Scientist: The target is a 2'-5' RNA ligase from Planococcaceae.

Target sequence: MSRFRKKWPDNQIDEAVEPHITLKAQGGLTTDESWIEDVRKASKETERFEVIIGRTAFFGEEILYLQVESQGLKKLHERLVAVVEPTDEMIAQYFELDRFVPHLTLAKTSYGLSVRQLKEMAQLANEELEICRFKVESIRIYQENGSGAYRKYMDIPLGIQQN

Starting minibinder sequence: LISEDDYVIPAKDEIFDQGAYLAQIEDELRSGRAPDPDAARARFARVLAEMQADIAESEARRRQPMIIVPARQSPRLFRAVVRLMRRFLGPQ

Modelled complex:
């Protein structure tokens, strides 16, 4: 078993886990933080944008997610890749740019659920979760510190909102 | 009360589940159970590259790697999603 497998109960996932949409993956986000000021500048130049959380979908039969639609999110993703300048190998490896599929994972069979249970969850999610629109006003950097979890490191506001 | 600053993203959600997903696709292709083998091969290739990168990055996690997400902006959506997840995953 690789060091990436941890017992699910030890993380108290049902209370402390943040549902999330990865905007920029790990590639190029080094601990020397040389990229943070470029990201802050890009964020200041980025208008706040809307995200639509849509219906369920699957990667294969094994990963259930909510679809995420946002041209603003896709544009910011591309901008962040451009300022962070990961290698082409990292871009491919982290499914960035042309491979970027924004999504909000709900559950996976690796969490101990059957494919049938995921389909039941998908049906309930489509019935109980309204299609939701919200404005992204800031981005958040999470940092993994050897504990098996990413924790909040920094919030960076997007552009100055005009009244 | 749990502060929003206390929430975490389990590292295995970004890495481990990709590996399990690849293993399932590989088994389906090998066993002939894949409904659309060309689509499955394309998904396998994409996720395999991601997993290989994540393995290389796990060596660098001793350097405390980072990700960027939109900050949580809709407390009602967040709570609704968490309630749904808890109904199926539950406390252990």

Colleague: All structures and outcomes here come from computational prediction, with nothing measured in a lab.

Scientist: With the starting binder as the reference, what does Asp5→Ala/Tyr21→Ile do? Asp5 forms a salt bridge with target Lys152, while Tyr21 has no stable partner.

Colleague: The variant comes out ahead in the prediction and becomes the reference. Ala5 gives up the salt bridge, but the binder shifts and Ile21 settles against target Phe59, Phe95 and Val101. Covering that hydrophobic patch may explain the gain, though the two substitutions are not separated.

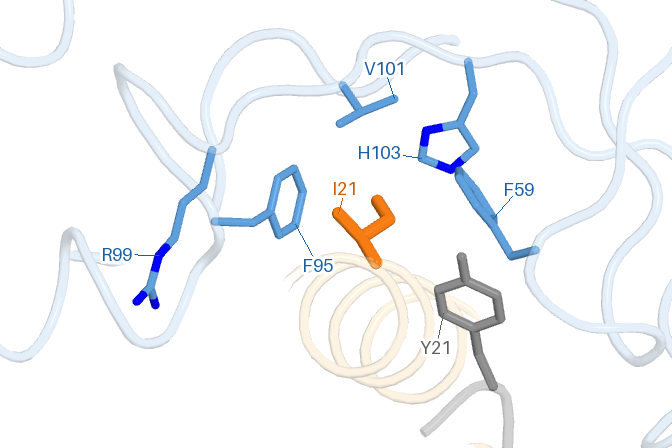
Tyr21→Ile near target Phe59, Phe95 and Val101, with the old side chain gray, the new one orange and target residues blue. These views use one predicted model apiece and draw its polar contacts as dashes; the text counts only contacts that most of the models share.

Scientist: What about Ile55→Gln/Arg62→Gly/Pro91→Gly? Only Arg62 engages the target, through a hydrogen bond to Gln93.

Colleague: Predicted affinity falls. None of the new residues holds a contact. The lost hydrogen bond may matter, as may the flexibility that glycines add.

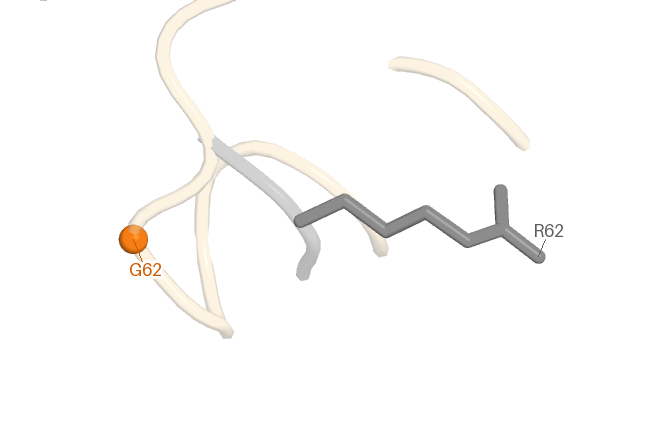
Arg62→Gly, with no target residue near enough to draw.

Scientist: And Phe16→Leu/Asp17→Pro? Phe16 rests on target Ile63, Lys108 and Ser110. Asp17 hydrogen-bonds to target His103 and Thr105 and pairs with Lys108.

Colleague: This is a far poorer predicted binder. Leu16 finds no lasting partner, and Pro17 lies against target Phe95 instead of the polar site. Proline restricts the backbone and lacks an amide hydrogen, so it may distort the loop, although Leu16 could share the blame.

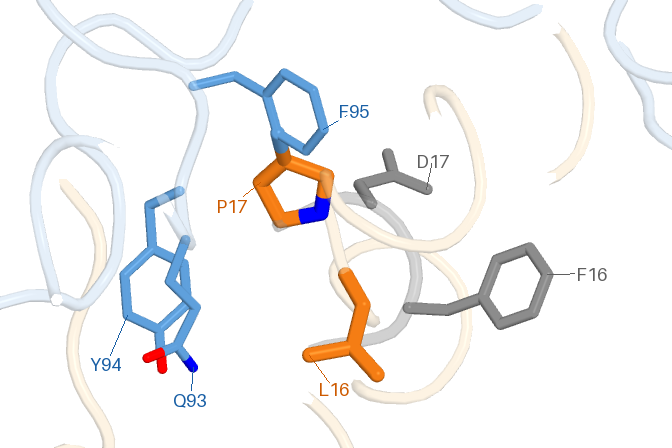
Phe16→Leu/Asp17→Pro with target Gln93, Tyr94 and Phe95.

Scientist: How does Val8→Pro fare? Val8 touches target Ile13, Ala149 and Arg151, and its backbone bonds to that of target Ala16 and Glu18.

Colleague: It ranks worse. Pro8 keeps none of those contacts, and the binder shifts. Proline cannot donate a backbone hydrogen bond, which probably undoes the pairing.

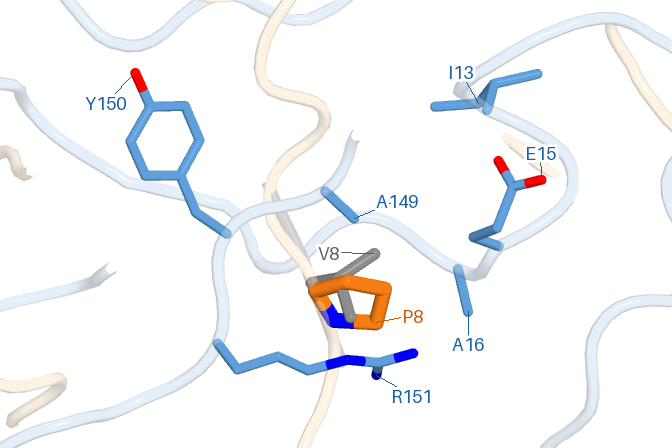
Val8→Pro beside target Ile13, Ala16, Ala149 and Arg151.

Scientist: Take Asp17→Glu/Arg41→Leu/Pro91→Ser. Asp17 has its polar contacts, Arg41 forms a salt bridge with target Glu61, and Pro91 has no regular partner.

Colleague: That variant is predicted to bind worse. Glu17 retains the bonds to target His103, Thr105 and Lys108, whereas Leu41 loses contact. The missing salt bridge is a plausible cause, but a cost from the longer acid or from Ser91 cannot be excluded.

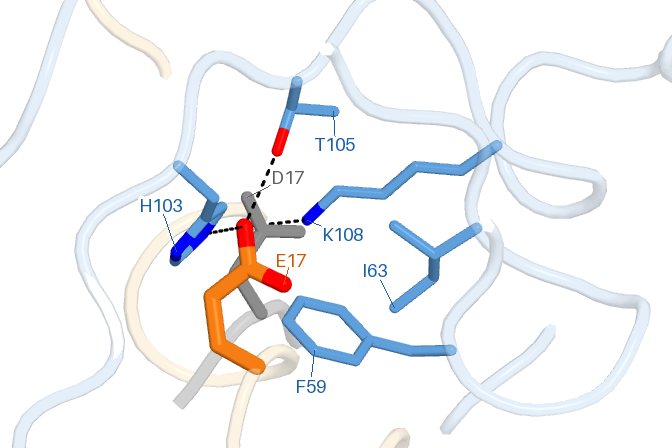
Asp17→Glu with target His103, Thr105 and Lys108.

Scientist: What happens with Gln24→Phe/Glu59→His/Ile67→Val? Gln24 touches target Phe59, and Glu59 is unengaged. Ile67, in the binder's strand, sits among target Ala25, Gln26, Tyr142 and Tyr150.

Colleague: Predicted affinity falls sharply. His59 reaches target Glu144, but Phe24 loses its partner. Val67 keeps the backbone bond to target Tyr142 while losing the packing against it and Ala25. The smaller side chain may underfill the site, though its effect is not isolated.

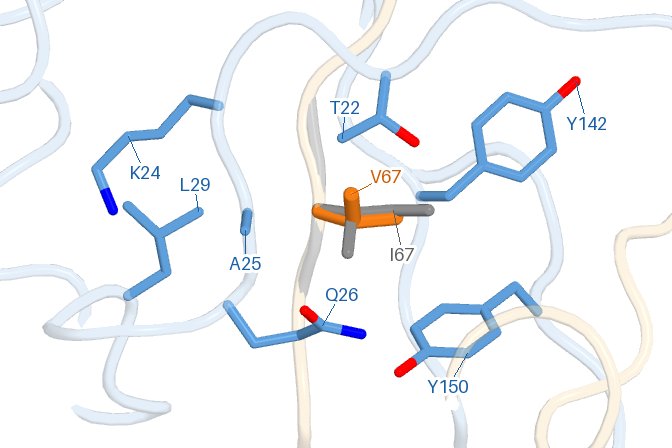
Ile67→Val among target Ala25, Gln26, Tyr142 and Tyr150.

Scientist: And Ala5→Asp/Ile21→Tyr/Met66→Ile? Ala5 has no partner, Ile21 covers the hydrophobic patch, and Met66 in the strand contacts target residues including Leu29, Trp35 and Ile141.

Colleague: It ranks better and becomes the reference. Asp5 only grazes the target, and Tyr21 touches target Phe95. Ile66 takes over Ile67's former role, lying against target Gln26, Tyr142 and Tyr150 and bonding to the Tyr142 backbone. The strand seems to slide by one residue, perhaps into a better fit. Because the other substitutions restore starting residues, the advantage over the start belongs to Met66→Ile.

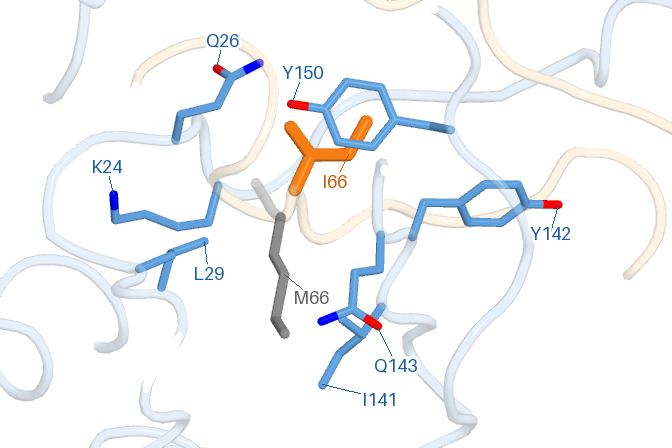
Met66→Ile with target Gln26, Leu29, Tyr142 and Tyr150.

Scientist: What does Gln18→Ile do? This loop glutamine leans on target Phe95.

Colleague: The ranking is about the same, so the reference stays. The binder shifts and Ile18 meets target Phe4, possibly trading one contact for another of similar worth.

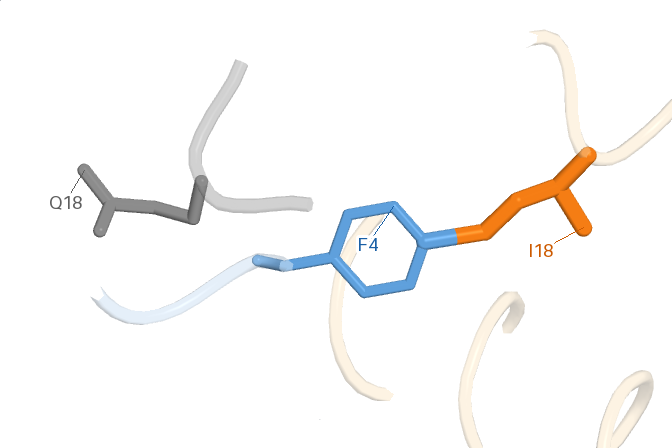
Gln18→Ile beside target Phe4.

Scientist: How about Tyr7→Phe/Leu89→Phe? Tyr7 lies against target Ala16 and Glu18, and Leu89, in the binder's helix, against target Tyr111 and Leu113.

Colleague: It comes out far behind in the prediction. The binder cannot be placed reliably, so there are no new contacts to interpret. A ring at 89 might crowd the helix contact, or the hydroxyl at 7 might matter, but both are guesses.

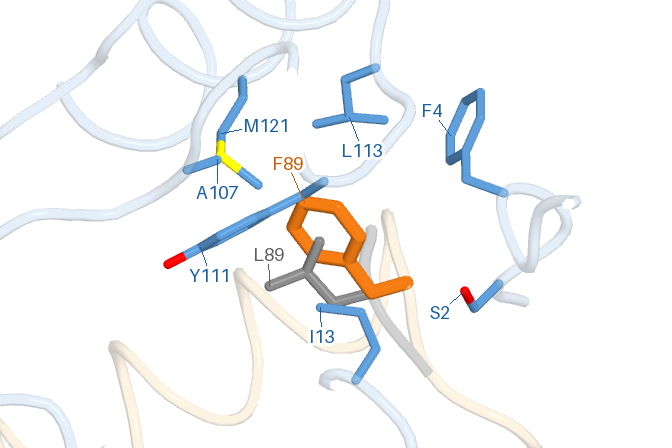
Leu89→Phe with target Tyr111, Leu113 and Met121.

Scientist: Consider Asp17→Tyr/Ala20→Ser/Ala80→Gly. Asp17 now bonds to target Thr105 and Lys108, while Ala20 and Ala80 just brush target Val101 and Leu129, respectively.

Colleague: Predicted affinity hardly moves, and the variant is set aside. Tyr17 rests on target His103, Ser20 meets target Phe59 and Val101, and Gly80 remains marginal. The new packing may offset the lost polar bonds, so an acid at 17 does not appear indispensable.

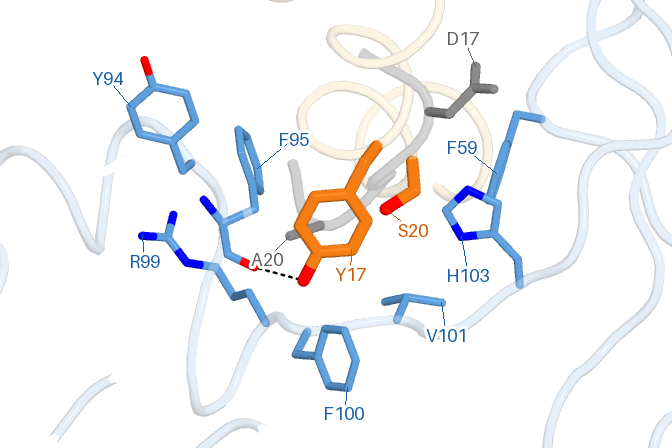
Asp17→Tyr/Ala20→Ser near target Phe59, Val101 and His103.

Scientist: And Ala11→Val/Gln18→Tyr? Ala11 shares a backbone hydrogen bond with target Gly148 and touches Tyr150, while Gln18 contacts target Phe95.

Colleague: The variant ranks about level with the reference, which stays. In a shifted pose, Val11 comes away and Tyr18 reaches target Met1. The contacts do not make clear why the losses cost so little.

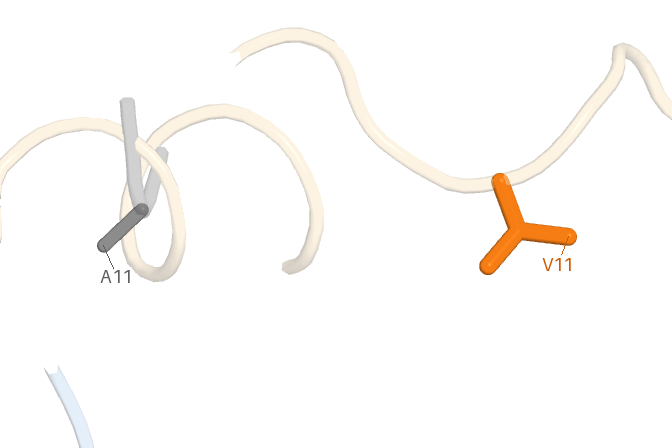
Ala11→Val, with no target residue within drawing range.

Scientist: What about Gln73→Arg? Gln73, between strand and helix, touches target Phe134 and hydrogen-bonds to target Glu137 and Ser138.

Colleague: It is predicted to bind about as well, and is not kept. Arg73 retains contact with target Phe134 and Ser138 and adds a salt bridge to Asp155, but also sits near target Arg140. Attraction and repulsion may cancel.

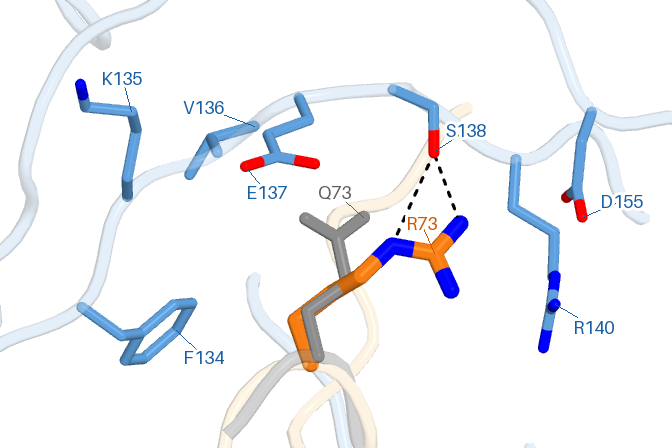
Gln73→Arg with target Phe134, Ser138, Arg140 and Asp155.

Scientist: How does Gly19→Asn compare? The loop glycine only skims target Phe59.

Colleague: Predicted affinity is essentially unchanged, so glycine stays. The pose shifts and Asn19 holds no contact, suggesting that this position contributes little directly.

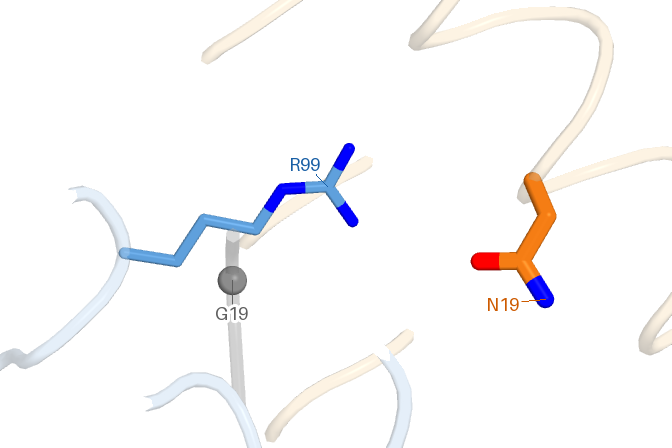
Gly19→Asn near target Arg99.

Scientist: Take Ile15→Pro/Gln18→Ala/Ile66→Met. Ile15 grazes target Gln26 and Tyr94, Gln18 touches target Phe95, and Ile66 occupies the site by target Tyr142 and Tyr150.

Colleague: This ranks far worse. Pro15 and Ala18 have no stable partners. Met66 returns to target Leu29, Trp35 and Ile141, and binder Ile67 again pairs with target Tyr142. The strand apparently slips back to its starting alignment, which fits a preference for Ile66, though the loop substitutions may add to the loss.

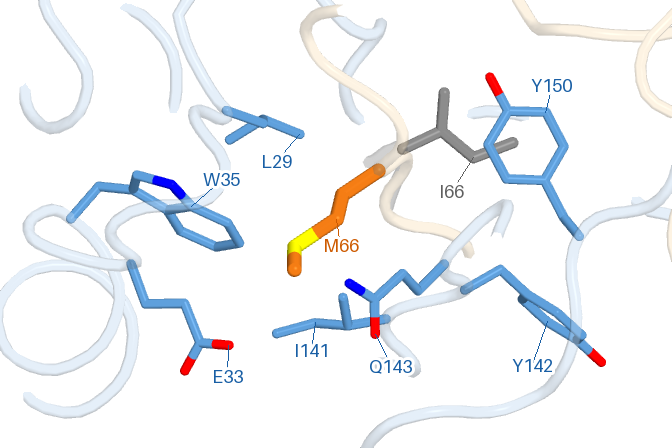
Ile66→Met with target Leu29, Trp35, Ile141 and Tyr142.

Scientist: What does Phe16→Ala do? In the current reference, Phe16 has no persistent target contact.

Colleague: Predicted affinity rises, and this becomes the reference. Binder Ala16 tucks against target Thr22. Nearby, binder Pro10, Asp17 and Tyr21 gain packing against target Tyr111, Thr105 and Phe59, respectively. Removing an unused ring probably lets the loop settle closer.

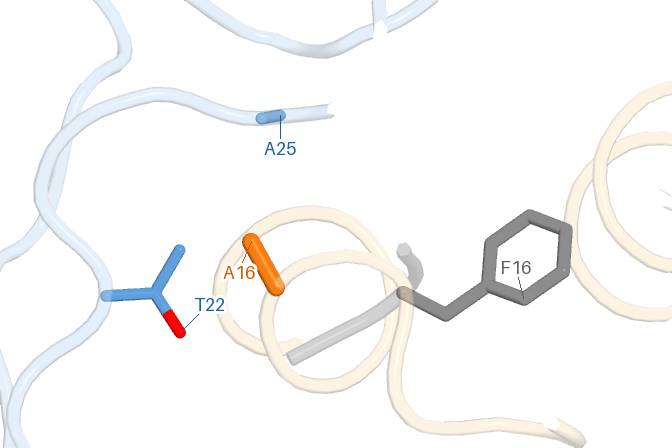
Phe16→Ala beside target Thr22 and Ala25.

Scientist: And Tyr21→Glu/Glu26→Leu/Met85→Arg? Tyr21 contacts target Phe59, Gly60 and Glu62, and Glu26 pairs with target Arg99. Met85, in the helix, rests on target Pro19 and Leu106.

Colleague: It is a poorer predicted binder, so the reference stands. The pose shifts, Glu21 and Leu26 lose contact, and Arg85 hydrogen-bonds to the backbone of target Thr105 and Leu106. Possible causes include repulsion between Glu21 and target Glu62, the lost salt bridge, and a charge placed in a nonpolar site.

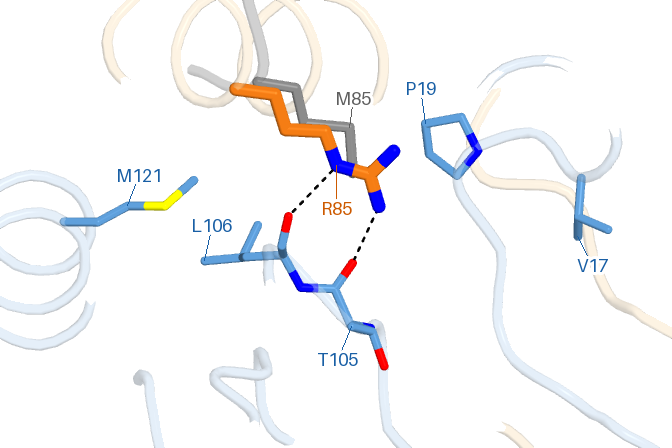
Met85→Arg with target Pro19, Thr105 and Leu106.

Scientist: Which design ranks best overall?

Colleague: The starting binder with Phe16→Ala/Met66→Ile. It is predicted to bind far better than the start, with a confidently modelled interface.

Its sequence: LISEDDYVIPAKDEIADQGAYLAQIEDELRSGRAPDPDAARARFARVLAEMQADIAESEARRRQPIIIVPARQSPRLFRAVVRLMRRFLGPQ

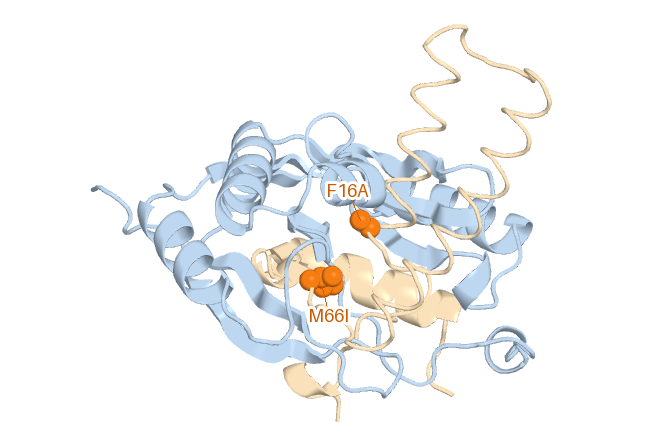
The whole final complex, with the target pale blue, the binder pale orange and side chains that differ from the start as orange spheres.

Scientist: So what does this target want from a binder?

Colleague: The predictions favor a hydrophobic strand at binder positions 66 to 69 that pairs with the target's backbone. Isoleucine suits 66, beside target Tyr142 and Tyr150, leaving Ile67 to reach target Leu29, Val39 and Leu80.

In the early loop, they favor backbone pairing through Val8 and Ile9, and a small side chain at 16. Binder Glu14 bonds to target His20 and Thr22, and Asp17 to target His103, Thr105 and Lys108, although tyrosine at 17 is tolerated in one combination. Binder Tyr21 covers target Phe59, and Glu26 complements target Arg99.

The best model's helix presents a nonpolar face, with Val81 and Met85 on target Pro19 and Leu106, Leu84 and Phe88 on target Met121 and Leu124, and Leu89 on target Tyr111 and Leu113. Binder positions 11, 18, 19 and 73 show some latitude.

The predictions argue against proline at 8. With less certainty, since these come in combinations, they also disfavor proline at 15 or 17, a smaller residue at 67, an acid at 21, a charge at 85, a ring at 89, and removing the salt bridges at 26 or 41.